The target was a PqqD family protein from Planctobacterium marinum.

Target sequence: MGLVRQHNMENYNIALHSIVTHSGDHIASELDNEVVMMSIEQGEYYGLGRIGSAIWRLIAEPTKVEDVVSHLTGVYNVSFNQCQEETLAFIQHLNDKGLILICD

Starting minibinder sequence: NPFAAASANGPNSPYALQSGPMSPEMLRLLRRLVRLMKKGDKSEAEVREQVARLRELLRQIRDARRAAQ

Folding the sequences together gives this model.
């Protein structure tokens, strides 16, 4: 029997095959279509830009990073390589802040 | 096209993971909202009021940060 493990790990390297979703350790709200997240534990808020907010909404359910990149390139005029590089870096930042879980 | 904007790491980045400390008042409001939502003992009006207060404080922080850029 296989178990899907969801975890947040410091220094975990996010890749295109990684499946990610919200950690649930935060409260999110929108201000003019931009997401703001708040962590009681950290005592901090996190503001996202337009693309960061779109990514955040896409990963409300477990989603493969490659599928996030494919969605963004299908909606916006951006090269796959640029979108991949920037999206991976952004999702890595979310993981470093404990805002997402990685599903094994 | 938001990807045509500034670099991914700048203050105008479309990814813009900006962070900062919440004030004691914001934390108190947020803790109360979470408590009301968890217990299921909430009136629609009270929840709406707390959300509105929190959103206004967040808007003020965003506006202050944008003015300082």
């Amino acid at each position: 029997m296989g178990l899907v493990r969801q975890h947040n790990m410091e220094n975990y390297n996010i890749a295109l095959h990684s499946i990610v979703t919200h950690s649930g350790d935060h409260i999110a709200s929108e201000l003019d279509n931009e997401v703001v997240m708040m962590s009681i534990e950290q005592g901090e808020y996190y503001g996202l830009g337009r693309i960061g907010s779109a990514i955040w909404r896409l990963i409300a359910e477990p989603t493969k990073v490659e599928d996030v990149v494919s969605h963004l390139t299908g909606v916006y005029n951006v090269s796959f390589n640029q979108c991949q590089e920037e999206t991976l870096a952004f999702i890595q930042h979310l993981n470093d802040k404990g805002l997402i879980l990685i599903c094994d | 096209n938001p990807f045509a904007a500034a670099s991914a790491n700048g203050p105008n980045s479309p990814y813009a993971l900006q962070s900062g400390p919440m004030s004691p008042e914001m934390l108190r409001l947020l803790r109360r909202l979470v408590r009301l939502m968890k217990k299921g003992d909430k009136s629609e009006a009270e929840v709406r009021e707390q959300v509105a207060r929190l959103r206004e404080l967040l808007r003020q922080i965003r506006d202050a940060r944008r003015a300082a850029q």

All structures and binding outcomes described here were predicted from computed models of the target with its binder, not measured.

## Variant 1: R59E

The change R59E, in the binder's second helix, left predicted binding about the same. Arginine and glutamate alike only grazed target L31, which suggested that the position was too peripheral for its charge to matter. The starting design remained the template, the best design so far on which each new variant was built.

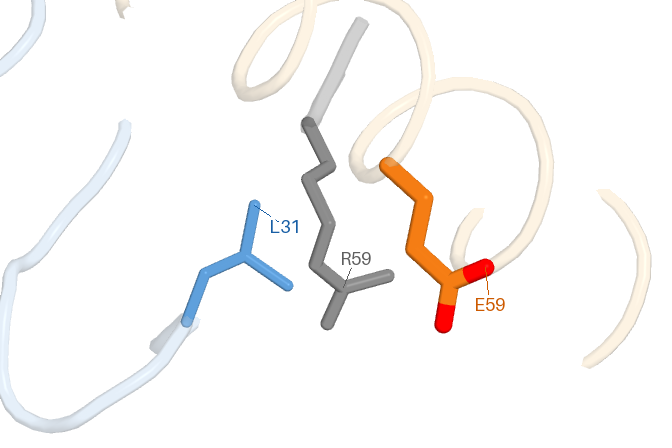
R59E beside target L31, with the old side chain in gray, the new one in orange and the target residue in blue. Only one of the repeated predictions is pictured each time, with dashes for its possible hydrogen bonds; the description keeps to bonds found in a majority of the models.

## Variant 2: Y15W and L58K

Pairing Y15W, in the loop before the binder's strand, with L58K in the second helix made no appreciable difference to predicted binding. Tryptophan kept the tyrosine's hydrogen bond to target T87 and its contacts with I51, E86 and F90, but traded I55 for C83. Lysine left the hydrophobic target residues V36 and M38 to form hydrogen bonds with S29 and the E30 backbone. Gains and losses may have balanced, and neither change was kept.

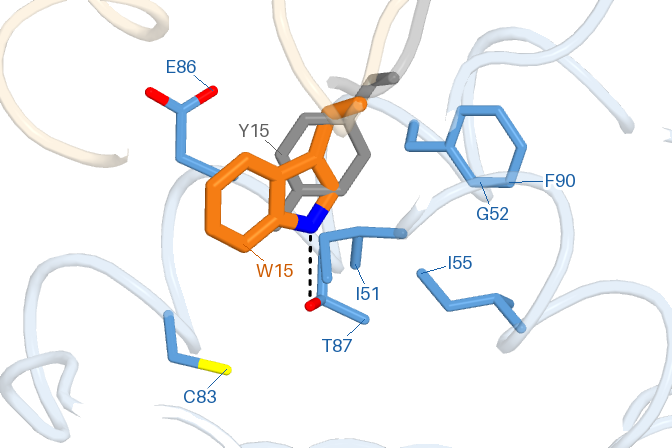
Y15W among target I51, I55, C83, E86, T87 and F90.

## Variant 3: L30K and R62Y

With L30K in the first helix and R62Y in the second, predicted binding was weaker. In the template, binder L30 lay against target I27, M38 and I40, while binder R62 formed a salt bridge with target D32. The variant could not be placed reliably on the target, so its contacts were unknown. Either a charge on a hydrophobic patch or the removal of the bridging arginine could have been responsible, and both changes were dropped.

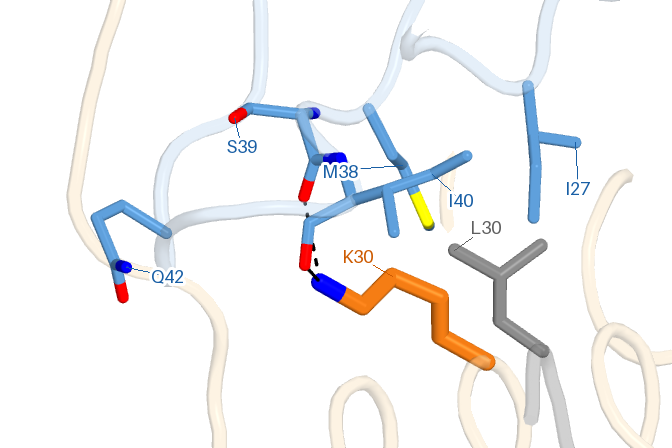
L30K with target I27, M38, S39, I40 and Q42.

## Variant 4: P21I

P21I, in the binder's strand, was expected neither to help nor to hurt. Proline had only brushed target G43, E44 and Y45, whereas isoleucine rested against E44. Elsewhere, binder R65 lost its hydrogen bond to target Y45. A hydrophobic side chain probably had little to gain beside a glutamate, and the template kept its proline.

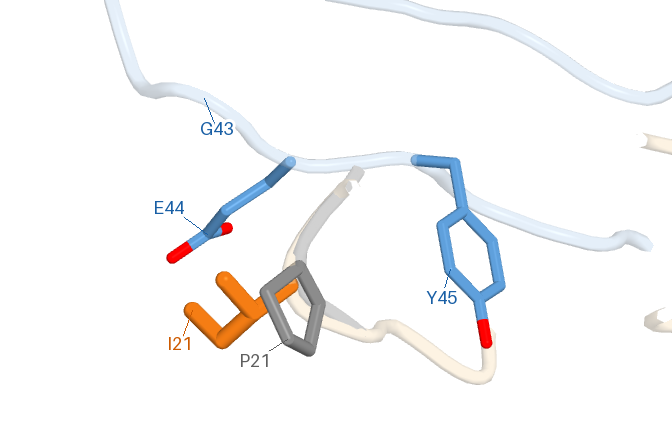
P21I alongside target G43, E44 and Y45.

## Variant 5: Y15F and R66N

The loop change Y15F, made with R66N in the second helix, left predicted binding essentially unchanged. Lacking the hydroxyl, phenylalanine made no hydrogen bond to target T87, although it still met I51, I55, E86 and F90. Asparagine gave up the arginine's salt bridge to target E34 and found no lasting partner. Neither polar interaction appeared essential, and the template stood.

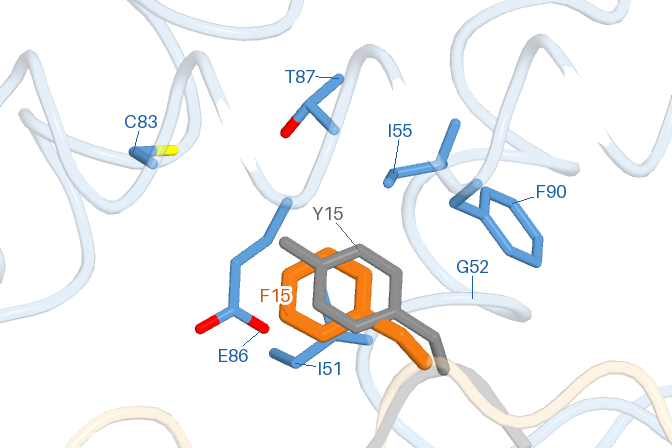
Y15F surrounded by target I51, I55, E86, T87 and F90.

## Variant 6: L17I and R55A

L17I in the strand and R55A in the second helix together made predicted binding stronger. Isoleucine retained the leucine's contacts with target Y46, L48 and H93 and exchanged L94 for F90. Alanine gave up the arginine's hydrogen bonds to target S29 and the E30 backbone, while binder R59 took over the contact with target L31.

A β-branched residue such as isoleucine generally suits a strand and may have fitted this largely hydrophobic surface well, but neither change was tested alone. The variant became the template.

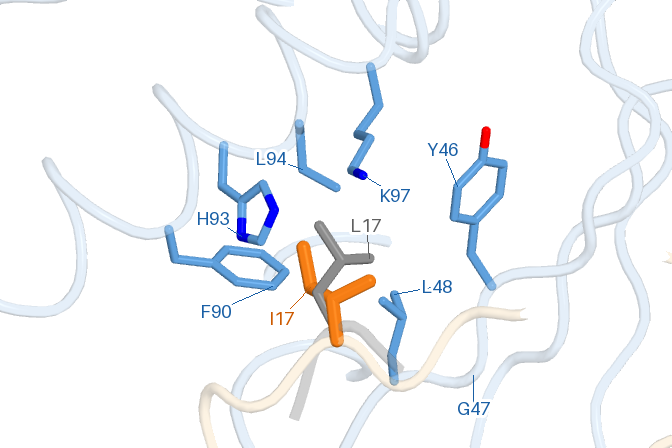
L17I facing target Y46, L48, F90, H93 and L94.

## Variant 7: P2M and G20Q

The combination of P2M near the binder's N terminus and G20Q in its strand was expected to hurt. Methionine touched target R50 and I51, where proline had touched I51 and Y76. Glutamine preserved the backbone hydrogen bond to target Y45 and also leaned on that residue, which gained a contact with binder M26 but lost its hydrogen bond to binder R65. Crowding around Y45 or a floppier terminal loop might have explained the result. Neither change was retained.

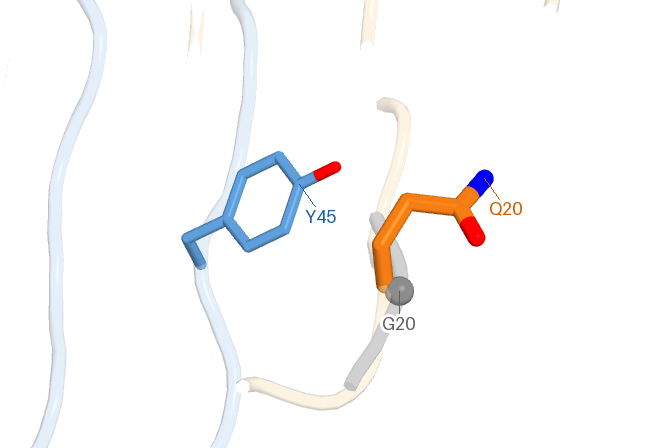
G20Q next to target Y45.

## Variant 8: L27Y

L27Y, in the first helix, weakened predicted binding. Leucine had contacted target G43, whereas tyrosine lay against I40. Other contacts shifted with it: target Y45 lost binder M22 and R65 as side-chain partners and gained M26, and target I27 exchanged binder V34 for L33. The larger ring seemed to have disturbed the seating of the helix, and leucine stayed in the template.

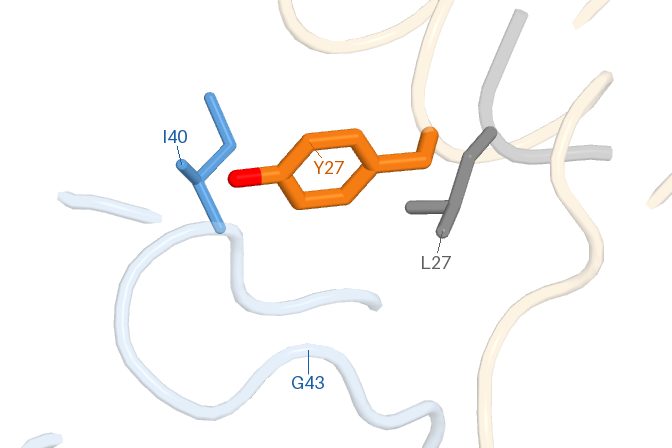
L27Y near target I40 and G43.

## Variant 9: F3Y and A16W

After the loop changes F3Y and A16W, predicted binding was much as before. Tyrosine met the same target residues as phenylalanine, namely I51, Y76 and V78. Tryptophan spread across target Y46, L48, F90, H93, L94 and K97, but binder I17 lost its contact with Y46, and binder Y15 lost hold of target T87. The tryptophan probably competed for a surface that I17 already covered in large part. The pair was set aside.

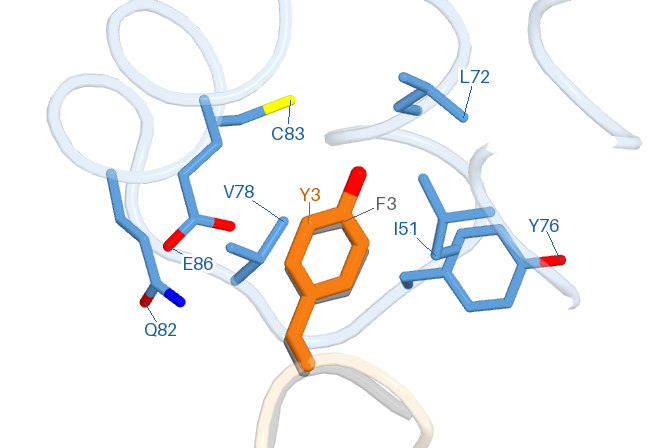
F3Y with target I51, Y76, V78 and their neighbors.

## Variant 10: Y15D

On its own, Y15D proved roughly neutral for predicted binding. Aspartate made no persistent contact, abandoning the tyrosine's site among target I51, I55, E86, T87 and F90. Binder P14 also lost its backbone hydrogen bonds to target I51 and G52. Meanwhile, binder F3 reached target C83 and E86, and binder P11 settled against target I51, so the loop apparently compensated by rearranging. The template kept its tyrosine.

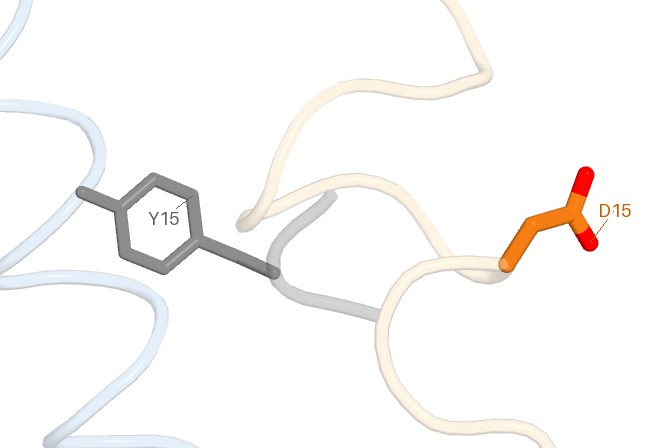
Y15D with the old binder laid onto the new pose and no target residue near enough to be drawn.

## Variant 11: Q18W

The strand change Q18W was expected to help. Glutamine had contributed only a backbone hydrogen bond to target G47. Tryptophan kept that bond and laid its ring against target V36, Y45 and G47, while binder R62 gained a contact with target L31.

Because glycine has no side chain, G47 plausibly left room for a broad, flat ring to cover the neighboring hydrophobic surface without disrupting the strand pairing. Q18W joined L17I and R55A in the template.

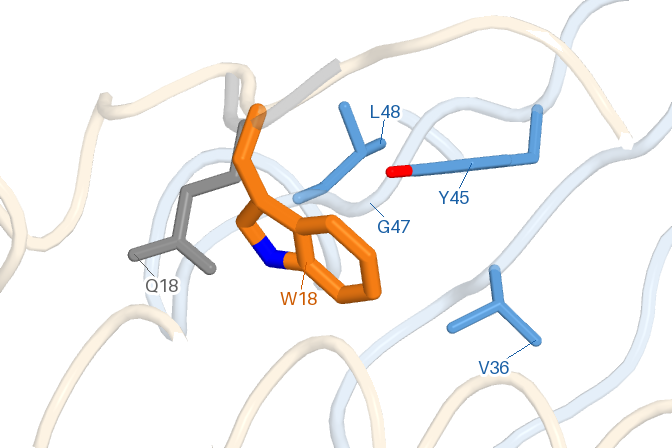
Q18W with target V36, Y45, G47 and L48.

## Variant 12: P14H and L30F

Introducing P14H in the loop and L30F in the first helix gave weaker predicted binding. Histidine maintained the proline's backbone hydrogen bonds to target R50, I51 and G52 and added packing against R50. Phenylalanine kept the leucine's partners, target I27, M38 and I40, and added S39. However, binder W18 came away from target V36 and Y45. Extra bulk may have shifted the binder at the tryptophan's expense, though the roles of the two changes could not be separated. Both were discarded.

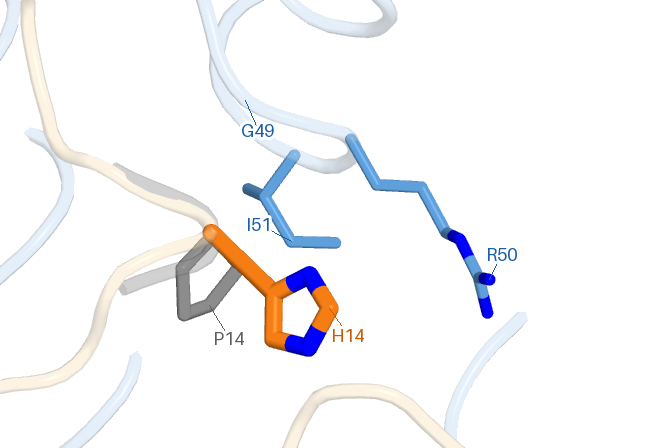
P14H beside target G49, R50 and I51.

## Variant 13: F3M and Y15D

When F3M accompanied Y15D in the N-terminal loop, predicted binding hardly moved. Aspartate again had no stable partner, and binder P14 lost its hold on target I51. Methionine kept target I51 and V78, left Y76, and extended to C83 and E86, the same residues that phenylalanine had reached in variant 10. This supported the idea of an adaptable loop, but the template was not replaced.

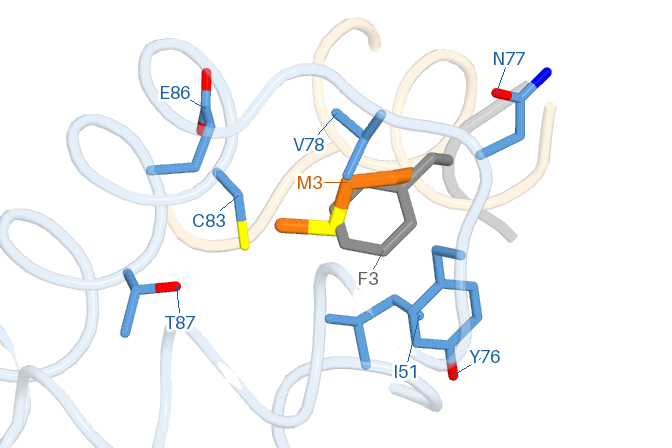
F3M among target I51, Y76, V78, C83 and E86.

## Variant 14: Y15V and L58F

Y15V in the loop, combined with L58F in the second helix, was expected to hurt. Valine still touched target I51, E86 and F90 but no longer reached I55 or T87, and binder P14 and A16 lost backbone hydrogen bonds to the target. Phenylalanine kept target V36 and Y45 while exchanging M38 for L31. Since even aspartate had been tolerated at position 15, the ring at 58 was a reasonable suspect, although an unproven one. Neither change went forward.

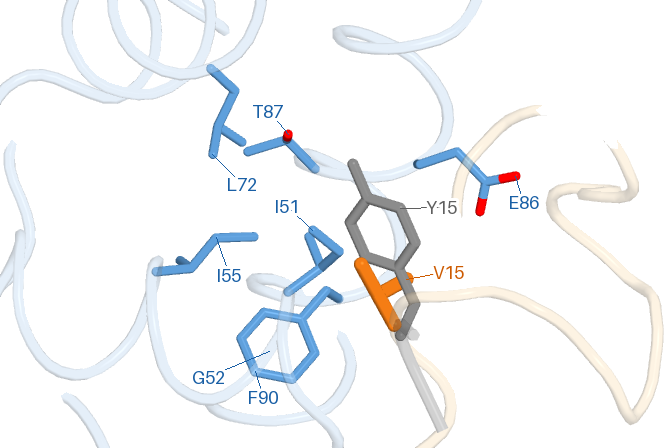
Y15V with target I51, I55, E86, T87 and F90.

## Variant 15: Y15W and L58K

Y15W and L58K, the pair from variant 2, were applied to the current template, and predicted binding became stronger. Tryptophan lost the tyrosine's hydrogen bond to target T87 but fitted against I51, I55, E86, T87 and F90. Lysine turned from target V36, M38 and Y45 to lie along L31, donating hydrogen bonds to S29 and the E30 backbone.

The template had by then acquired I17, W18 and A55, which might explain the different outcome. Binder W18 covered target V36 and Y45, perhaps making the leucine dispensable, and the removal of binder R55 had vacated the polar site that lysine used. Both changes were carried forward, with their separate contributions unresolved.

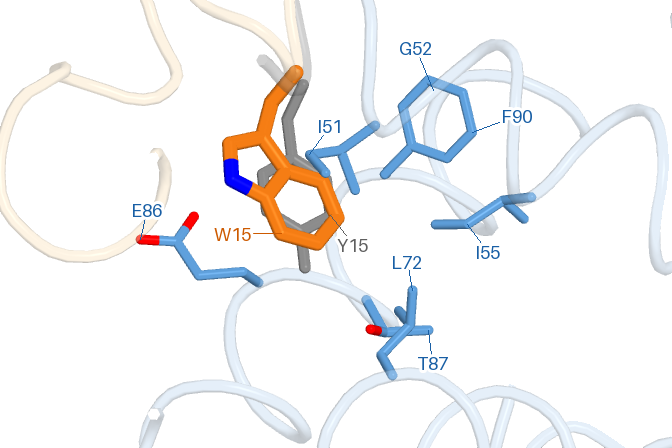
Y15W amid target I51, I55, L72, E86, T87 and F90.

## Variant 16: M37Y

With M37Y in the first helix, predicted binding was much weaker. Methionine had rested on target I27, whereas tyrosine found no consistent contact. The effects spread, as binder W18 shifted from target V36 toward L48 and G49, and binder F3 lost target Q82 and C83. A rigid ring probably could not fit where the flexible methionine had, and the change was rejected.

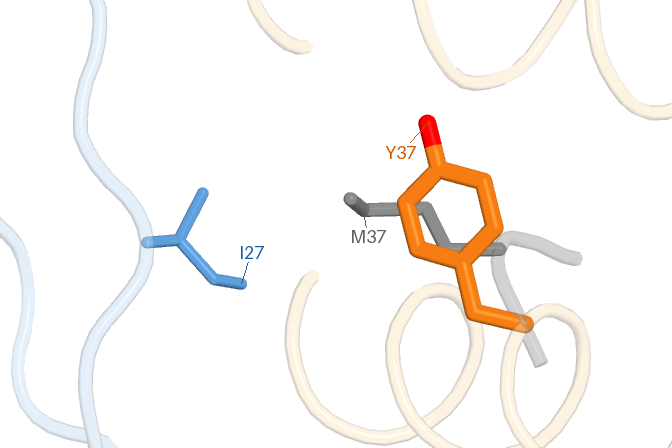
M37Y near target I27.

## Variant 17: L30M

L30M, also in the first helix, was expected to hurt considerably. Methionine kept target M38 and I40 but lost I27. In addition, binder W18 lost target V36, and the salt bridge from binder R62 to target D32 disappeared. Hydrophobicity alone seemed insufficient here, and the branched shape of leucine may have helped to seat the whole binder. The template kept L30.

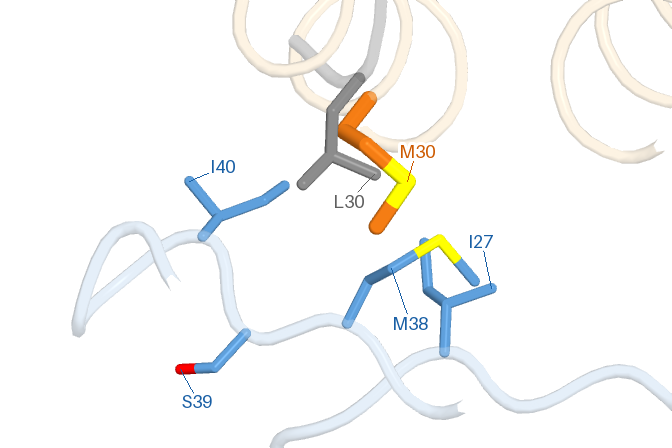
L30M facing target I27, M38, S39 and I40.

## The final design

The best design was variant 15, which carried Y15W, L17I, Q18W, R55A and L58K. Its predicted binding was much stronger than that of the starting design, and its interface was modeled with confidence.

Final sequence: NPFAAASANGPNSPWAIWSGPMSPEMLRLLRRLVRLMKKGDKSEAEVREQVARLAELKRQIRDARRAAQ

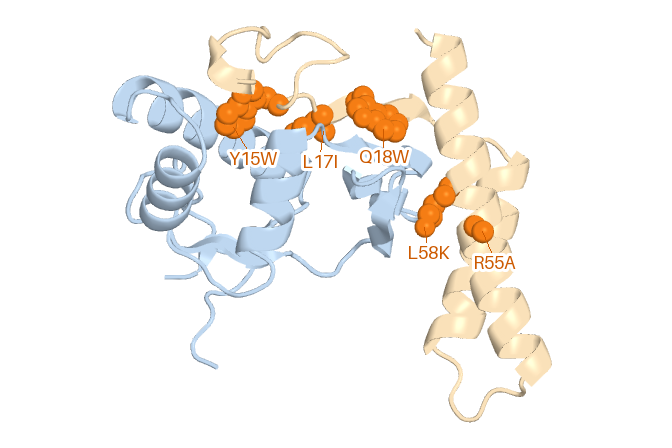
The whole final complex, with the target in pale blue, the binder in pale orange and the side chains that differ from the start as orange spheres.

## What the predictions favored

The predictions favored a binder strand paired through its backbone with target Y45 and G47. Tryptophan at binder position 18, covering target V36, Y45 and G47, was the only change expected to help when made alone. Isoleucine at 17 suited the surface around target Y46, L48 and F90, although its gain came jointly with R55A. Glycine at 20 was the safer choice, having been replaced only in an unfavorable pair.

Along the first helix, the models preferred the original aliphatic side chains, with binder L30, V34 and M37 on the patch formed by target I27, M38 and I40. Tyrosine at binder position 27 or 37 was best avoided, and every variant that replaced L30 had weaker predicted binding. In the second helix, the favored design combined alanine at 55 with a lysine at 58 that reached target S29 and E30, and it retained the salt bridge from binder R62 to target D32.

The N-terminal loop was more forgiving. Tryptophan at binder position 15 filled the site between target I51 and F90 in the best design, yet a ring there was not essential. Overall, the predictions favored covering more hydrophobic surface only where existing packing survived, and every variant that pulled binder W18 away from target V36 was expected to bind more weakly.